# A minibinder on the helical face of an MPN domain protein

The starting design is a 63-residue minibinder that lays a four-stranded sheet and a helix against one helix of its target, an MPN domain-containing protein from Paenibacillus.

Target sequence: MKHARNEAMDRMNEAGDYRLHAQQAYATITADAYQRMIDSCVRALPNEACGILASDAILPIGDSEQSASPILTVTSVYPIPNRSRQPRSRFDFDPAAWIQTCYRMQKNRQSLVGYFHSHPSSLPLPSPSDLNGLHASSTTYWIISLLDPDMPRIQPYRVDGGTFIPLMLTQISI

Starting binder: MRFEVLKDEDFVIVVEFYEDEDGEKITKVYIYDKDDISEPLAFEEFPISFEEALEYVEELLGR

Here is the predicted structure of the unmutated complex.
Amino acid sequence: MKHARNEAMDRMNEAGDYRLHAQQAYATITADAYQRMIDSCVRALPNEACGILASDAILPIGDSEQSASPILTVTSVYPIPNRSRQPRSRFDFDPAAWIQTCYRMQKNRQSLVGYFHSHPSSLPLPSPSDLNGLHASSTTYWIISLLDPDMPRIQPYRVDGGTFIPLMLTQISI
Amino acid sequence: MRFEVLKDEDFVIVVEFYEDEDGEKITKVYIYDKDDISEPLAFEEFPISFEEALEYVEELLGR
């Protein structure tokens, strides 16, 4: 089915606005990364967990073009300690850990593709502080609700100018 | 406003400091690809001092 995939790529490239809509449909994560994200959120209870979502970069050796797709698969999860003064309802990244993690991640040719944080006792909807755009440096933002820790609810968003746009979650492998 | 630029073989790291109108001390850290400083690879604001952030970056870079 290569030609069908190529046709979709051609349509996206030729219709810039439509290309954005096609890429907005899904947020993709590996099963291992998904489980690591959930585990870190549960371990942080009753506090909000937060962290960095990374994608393996395709090495530029002979393949530098379409690997720059706007929506990359989350393959690694890097929890960052929450240093908020109100950690049950807010998160702030620990500065040393954020700096070290981003540096090491990028040294390993991974790209920052999103952030995550949890809501221990609320729905996976953006709070006012989430909406203020402090996290506009990332392309996706995942909110995990632990209202029921045995049945976490995960809502990924695309962030565009401080606006959170819901995406459909797709889990890969297995 | 203050800033400091630190580099290694691959990255340029900028530590920037300002105070807002409420007196909140804000420190921003930017990480750039050394070969493309037009946009950062990552950045964040932290409510810590300029000196604290600089120490974290210096420690990271092995100073």
């Amino acid at each position: 089915m290569k030609h069908a995939r190529n046709e979709a790529m051609d349509r996206m490239n030729e219709a810039g606005d439509y290309r954005l809509h096609a890429q907005q449909a899904y947020a993709t994560i590996t099963a291992d990364a998904y489980q690591r994200m959930i585990d870190s959120c549960v371990r942080a209870l009753p506090n909000e967990a937060c962290g960095i979502l990374a994608s393996d970069a395709i090495l530029p050796i002979g393949d530098s073009e379409q690997s720059a797709s706007p929506i990359l698969t989350v393959t690694s999860v890097y929890p960052i300690p929450n240093r908020s003064r109100q950690p049950r309802s807010r998160f702030d990244f620990d500065p040393a850990a954020w700096i070290q993690t981003c540096y090491r991640m990028q040294k390993n040719r991974q790209s920052l593709v999103g952030y995550f944080h949890s809501h221990p006792s609320s729905l996976p909807l953006p709070s006012p502080s989430d909406l203020n755009g402090l996290h506009a440096s990332s392309t996706t933002y995942w909110i995990i609700s632990l209202l029921d820790p045995d049945m976490p609810r995960i809502q990924p968003y695309r962030v565009d100018g401080g606006t959170f746009i819901p995406l459909m979650l797709t889990q890969i492998s297995i | 406003m203050r800033f400091e630029v630190l580099k290694d073989e691959d990255f340029v790291i900028v530590v920037e400091f300002y105070e807002d109108e409420d007196g909140e001390k804000i420190t921003k850290v930017y990480i750039y690809d050394k070969d493309d400083i037009s946009e950062p690879l990552a950045f964040e604001e932290f409510p810590i001092s300029f000196e604290e952030a600089l120490e974290y970056v210096e420690e990271l870079l092995g100073r």

Nothing here is measured: every structure and every effect on binding comes from a prediction model.

The target helix presents P95, W98, I99, C102 and Y103, a largely nonpolar surface, followed by the polar Q106 and K107. The binder's sheet meets it with residues including F11, V29, I31, A42 and F46, while the binder's helix adds Y56, V57, L60 and L61. An acidic binder loop, D8 to D10, forms salt bridges with target K107.

Each mutant is made from the running best, initially the starting design, and compared with it. All swaps are in the binder, and residues numbered above 63 belong to the target.

## The sheet, the acidic loop and the binder helix

Mutant 1 is F11R/A42S/Y56L. F11 rests against target Y103, Q106 and K107, A42 against W98 and C102, and Y56 against P95, A96 and I99. Predicted binding is far weaker, and the binder has no reliable placement. Losing two aromatic rings at once may strip away too much packing surface.

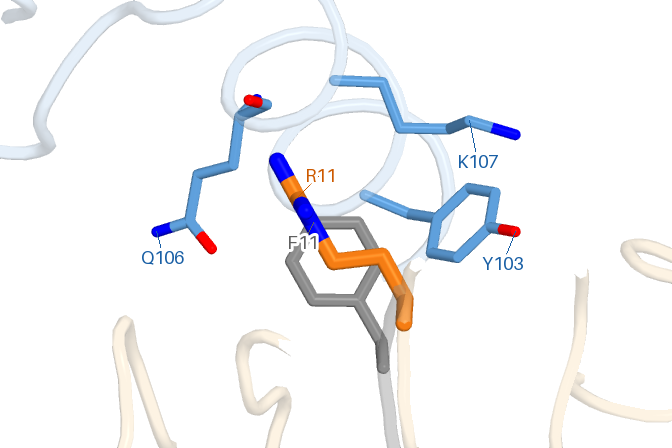
F11R beside target Y103, Q106 and K107, with the old side chain gray, the new one orange and target residues blue. Here and below, any dashes link polar atoms that lie close in one sampled model; the text goes by what most predictions agree on, which may be fewer bonds.

Mutant 2, F11Y/I31V/F46M, adds a hydroxyl to F11, shortens I31 where it meets target C102, and replaces the F46 ring on P95 and W98. Computed binding goes down sharply, leaving no dependable pose. Each swap looks conservative, but together they may loosen the sheet's fit.

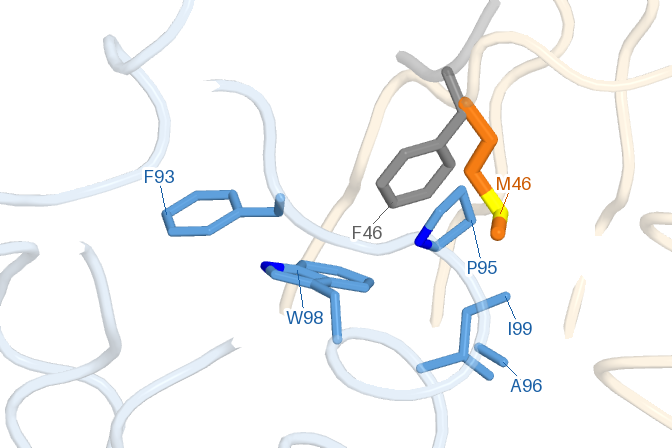
F46M, laid onto the earlier pose, near target P95, W98 and I99.

In mutant 3, D8V/D10E/A42P, both aspartates start out paired with target K107, D8 also hydrogen bonds to Y103, and A42 touches W98 and C102. The calculation strongly disfavors the set and gives no trustworthy complex. Proline may disrupt the strand, since it lacks a backbone NH, though the lost charge could also matter.

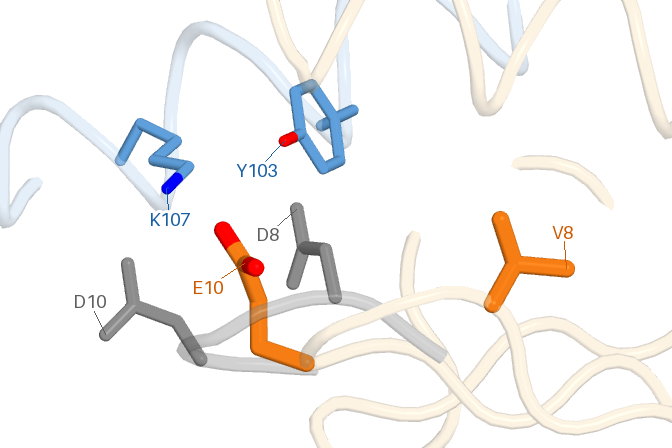
D8V and D10E, laid onto the earlier pose, with target Y103 and K107.

Mutant 4 is K25E/E44Y/F46L. K25 has no lasting contact with the target, E44 lies against F93 and W98, and F46 covers P95 and W98. Predicted binding is greatly reduced, and the pose is uncertain. Leucine may cover that patch less well than a flat ring, but no swap is tested alone.

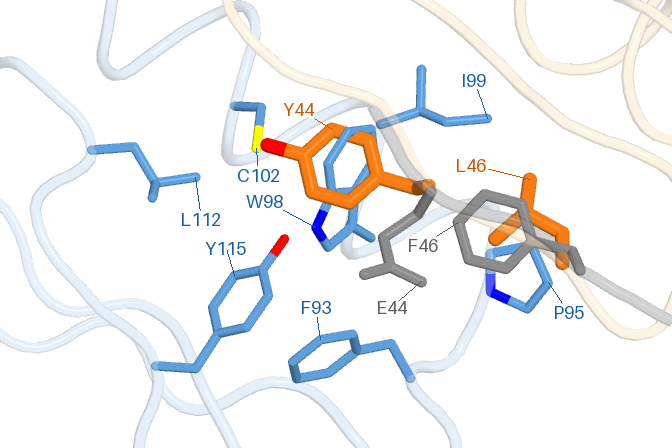
E44Y and F46L, laid onto the earlier pose, around target F93, P95 and W98.

Mutant 5, I31R/Y56W/L60F, enlarges three residues: I31 on target C102, Y56 on P95, A96 and I99, and L60 on I99, Q100 and Y103. This is expected to hurt badly, and no clear binding arrangement emerges. A charge in the nonpolar center and crowding along the binder helix are both plausible causes.

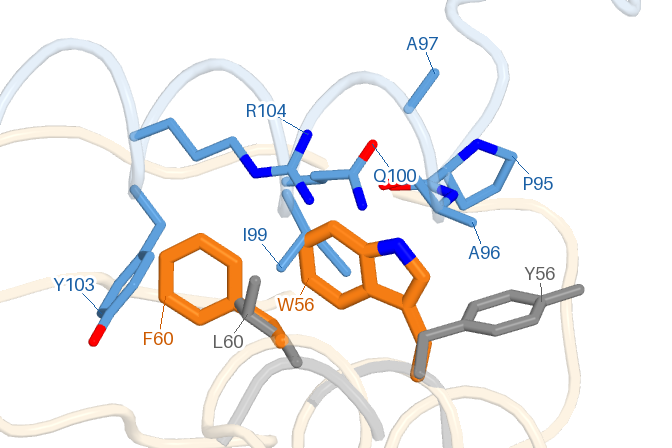
Y56W and L60F, laid onto the earlier pose, facing target P95, I99 and Y103.

## The center of the interface and its surroundings

Mutant 6 is the single swap I31F, at a strand position that touches only target C102. Predicted binding is improved, and I31F enters the running best. The ring reaches W98, I99, C102 and Y103, and binder V29 gains W98, although Y56 loses P95. Phenylalanine probably fills nonpolar space that isoleucine leaves open.

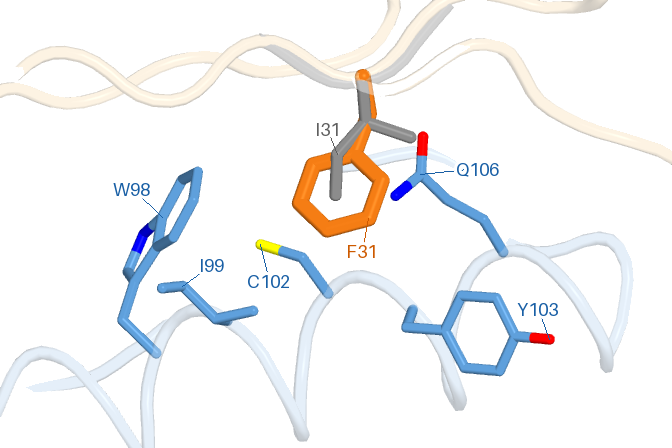
I31F among target W98, I99, C102 and Y103, with the old binder laid onto the new pose.

Mutant 7, V57F, places a ring on the binder helix, where valine only grazes target I99. Computed binding goes down steeply, and the binder cannot be placed with confidence. A light contact need not mean spare room: the ring may collide with the target or with the binder's own core.

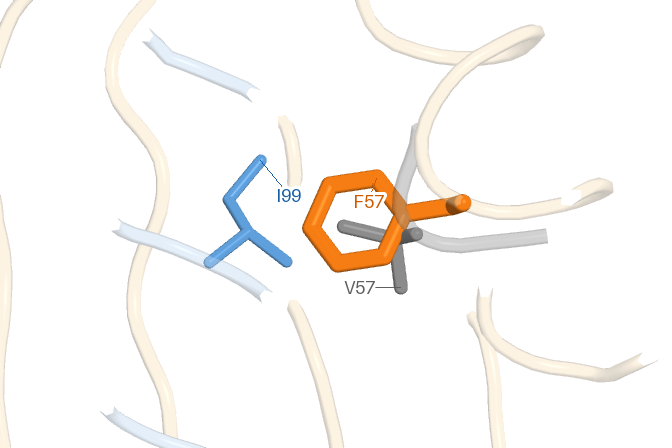
V57F next to target I99.

Mutant 8, E24W, changes a strand residue with no consistent target contact. It is strongly disfavored by the calculation, which yields no reliable pose. The contacts do not explain this result.

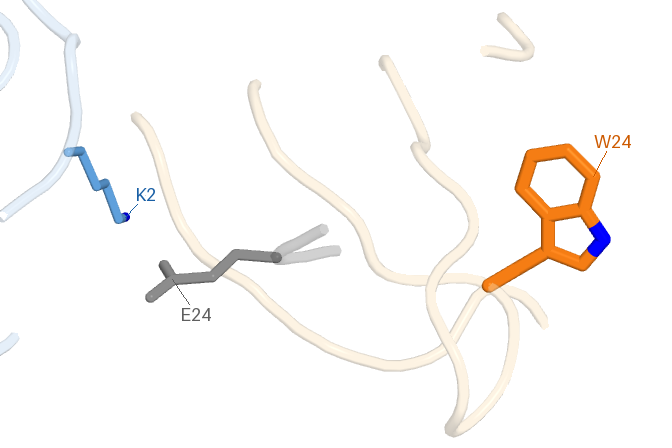
E24W, laid onto the earlier pose, with target K2.

## The fourth strand and the binder's tail

Mutant 9 is Y30G/F43W/E44Y. Y30 has no regular partner on the target, F43 touches L134 and A136, and E44 touches F93 and W98. Predicted binding is stronger, so all three swaps are carried forward.

The binder shifts, and Y44 lies against target C102, M105 and L112 and hydrogen bonds to Q106. Neither G30 nor W43 holds a contact, and binder D8 loses its salt bridge while V29 leaves W98 and I99. The broad tyrosine ring may be what helps, but E44Y also appears in the disfavored mutant 4, so the credit belongs to the set.

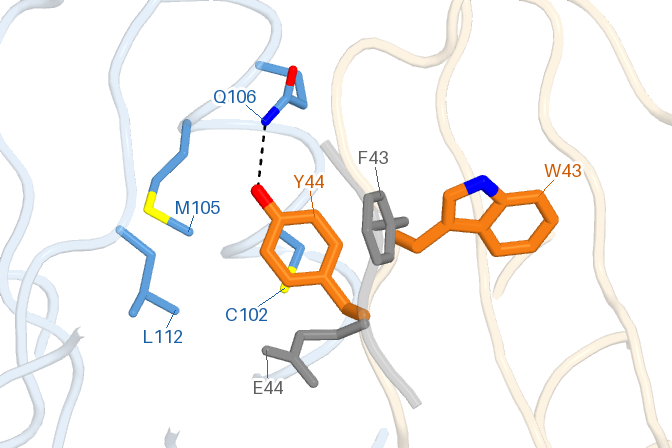
E44Y and F43W with target C102, M105, Q106 and L112, the old binder laid onto the new pose.

In mutant 10, K25E/L61R/R63I, only L61 has a prior contact, a faint one with target Y103. Computed binding goes up, making this the running best. I63 now meets Q100, while E25 and R61 have no steady partners.

The pose moves again. Binder D8 leaves Y103 and regains K107, D10 pairs with R109, V29 returns to W98, and Y44 sits against F93, W98 and Y115. The new tail contact and the salt bridges may both contribute, though the swaps cannot be separated.

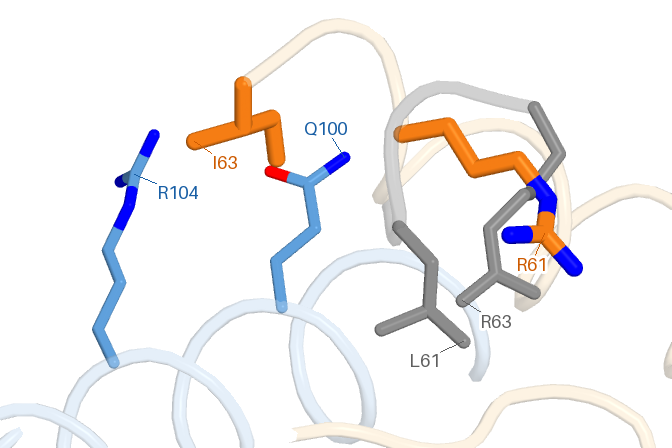
R63I and L61R near target Q100 and R104, with the old binder laid onto the new pose.

## Around target W98, I99 and Y103

Mutant 11, F31K, replaces the ring now lying against target W98, C102, Y103 and Q106. Predicted binding is much weaker, with no credible placement of the binder. Lysine probably gives up packing while burying a charge, which also fits the result with arginine here in mutant 5.

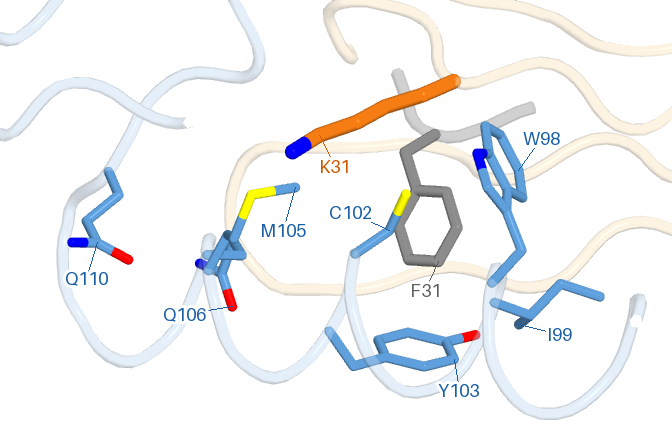
F31K amid target W98, C102, Y103 and Q106.

Mutant 12 is L6F/V29I/L60M. L6 brushes target Y103, V29 touches W98 and I99, and L60 spans I99, Q100 and Y103. Predicted binding is reduced. I29 and M60 keep the same partners, but F6 has none, binder A42 loses W98 and I63 loses Q100. Small changes of shape may unsettle neighboring contacts even when the chemistry stays nonpolar.

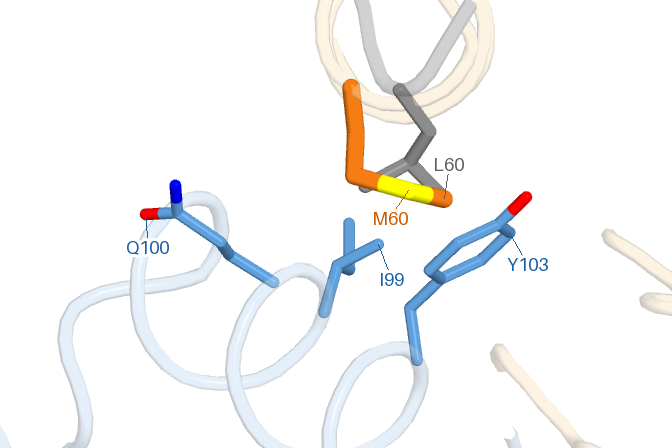
L60M against target I99, Q100 and Y103.

Mutant 13, D8W/I13M/L60F, alters the aspartate paired with target K107, an isoleucine just reaching Y103, and the same helix leucine. The combination is expected to hurt considerably. W8 finds Y103, M13 finds I99 and F60 keeps leucine's partners, but the salt bridges to K107 and R109 both disappear. The new nonpolar contacts apparently fail to make up for them, and F60 may also be too bulky.

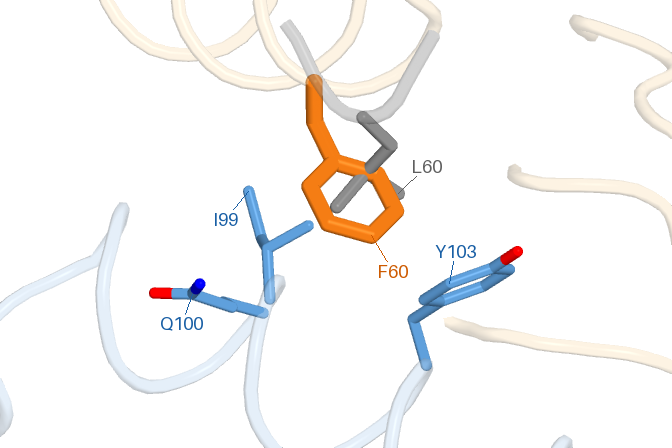
L60F against target I99, Q100 and Y103.

Mutant 14 takes Y56W alone, where tyrosine covers target P95, A96 and I99. Computed binding drops a long way. W56 misses P95, the binder shifts, and L60 loses I99. The D10 bridge to R109 also goes, as does a backbone hydrogen bond from binder W43 to target Y115. The larger ring seems to push the whole binder out of position.

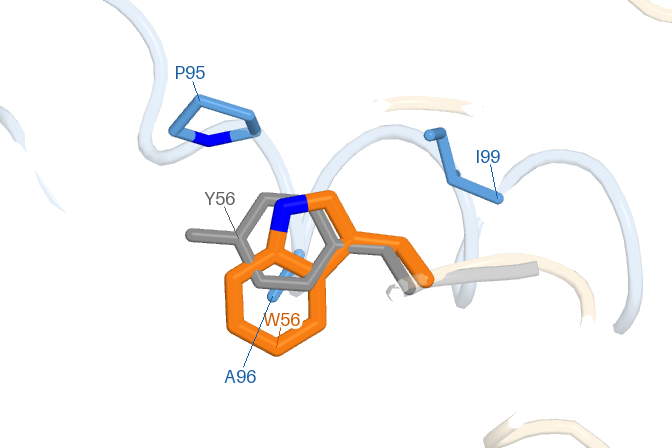
Y56W beside target P95, A96 and I99.

## The two ends of the target helix

Mutant 15 is D8E/F11A/F46W. At one end, D8 pairs with target K107 and F11 covers Y103, Q106 and K107; at the other, F46 covers P95 and W98. The calculation heavily disfavors it. W46 adds I99, but E8 and A11 touch only Y103, D10 loses R109 and I48 loses P95. Removing the F11 ring probably leaves a gap, while tryptophan may displace its neighbors.

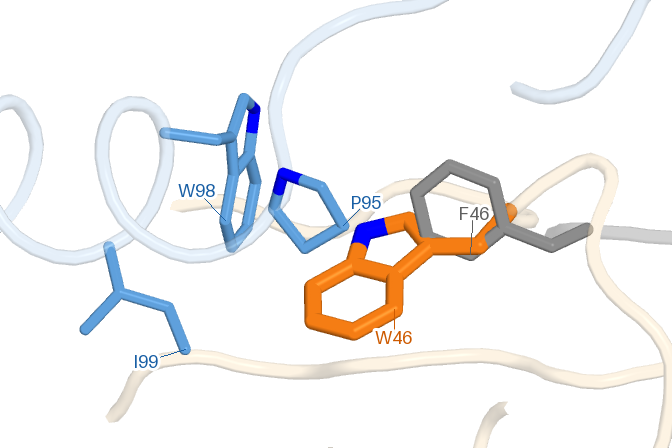
F46W with target P95, W98 and I99, the old binder laid onto the new pose.

Mutant 16, D8Q/V29E/L41K, neutralizes the partner of target K107 and puts charges where V29 touches W98 and I99 and L41 touches Q106. Predicted binding is severely reduced, and the pose is unresolved. Glutamate is a likely contributor, because a carboxylate pays dearly for leaving water to face nonpolar side chains.

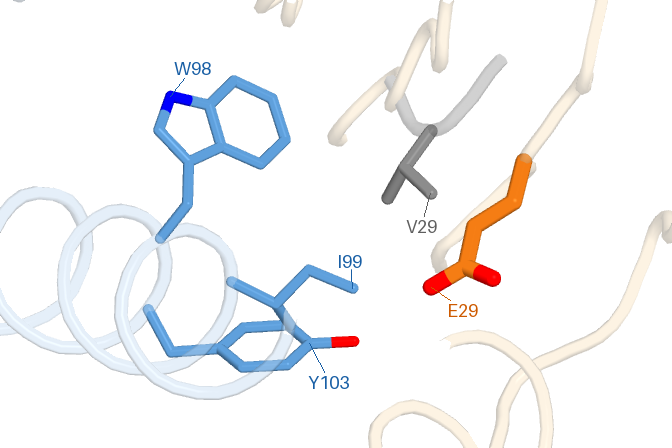
V29E near target W98, I99 and Y103.

Mutant 17 is D10W/L41W/A42W. D10 bridges to target R109, L41 touches Q106, and A42 touches W98 and L112. Predicted binding is essentially unchanged, and the swaps are not kept. W10 hydrogen bonds to Q106, W41 rests on it, and W42 spreads across C102, M105, Q106, Q110, S111 and L112. Losing the R109 bridge and the backbone bond to Y115 may cancel the added packing.

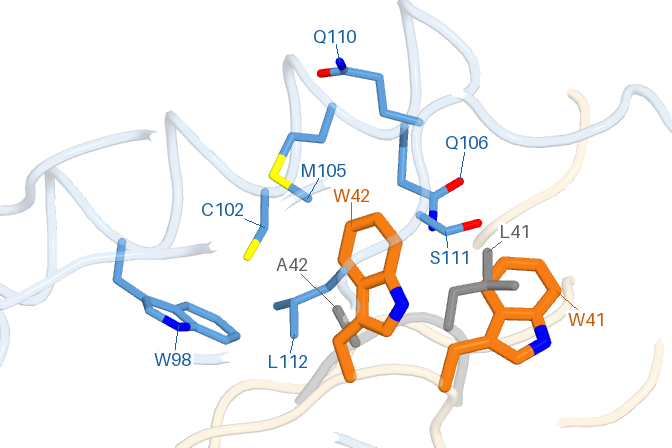
A42W and L41W with target C102, M105, Q106 and L112.

Mutant 18, F46I, puts a branched side chain in place of the ring on target P95 and W98. Computed binding falls sharply. I46 touches W98 and I99 but not P95, and in the shifted pose V29 loses both its partners and D10 loses R109. Proline often stacks well on aromatic rings, so shape probably matters here as well as nonpolar character.

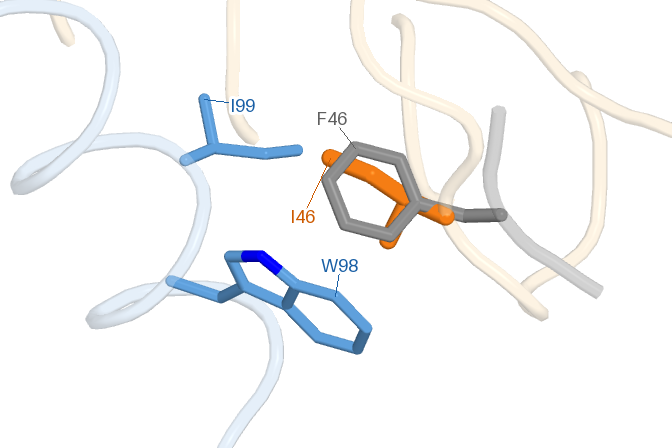
F46I beside target W98 and I99, with the old binder laid onto the new pose.

## The interface as a whole

The overall best is mutant 10, which carries K25E/Y30G/I31F/F43W/E44Y/L61R/R63I. Its modelled interface is confident, and its predicted binding is far stronger than that of the starting design.

Final binder: MRFEVLKDEDFVIVVEFYEDEDGEEITKVGFYDKDDISEPLAWYEFPISFEEALEYVEELRGI

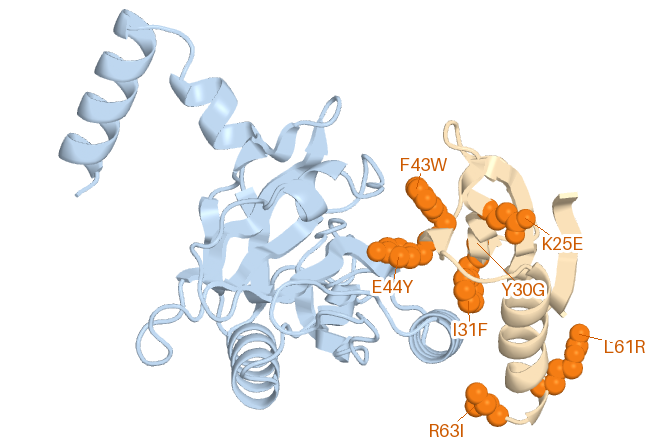
The final complex, with the target pale blue, the binder pale orange and side chains that differ from the start as orange spheres.

The predictions favor a closely fitted, aromatic-rich cover for the target helix. Binder F31, the only swap shown to help on its own, lies centrally over target W98, C102 and Y103. F11 covers Y103, Q106 and K107, F46 and Y56 flank P95, and Y44 meets F93, W98 and Y115. Aliphatic V29, V57 and L60 surround target I99, with I63 on Q100. At the rim, acidic D8 and D10 pair with K107 and R109, and the W43 backbone bonds to Y115. Support for many of these positions comes only from combined swaps.

The calculations argue against charge at binder position 31 and probably 29, larger side chains at 56 and 57, and loss of the ring at 46 and probably 11. Tryptophans at 10, 41 and 42 are tolerated together but bring no predicted gain, so added bulk appears most useful where it fills space and leaves the surrounding contacts largely intact.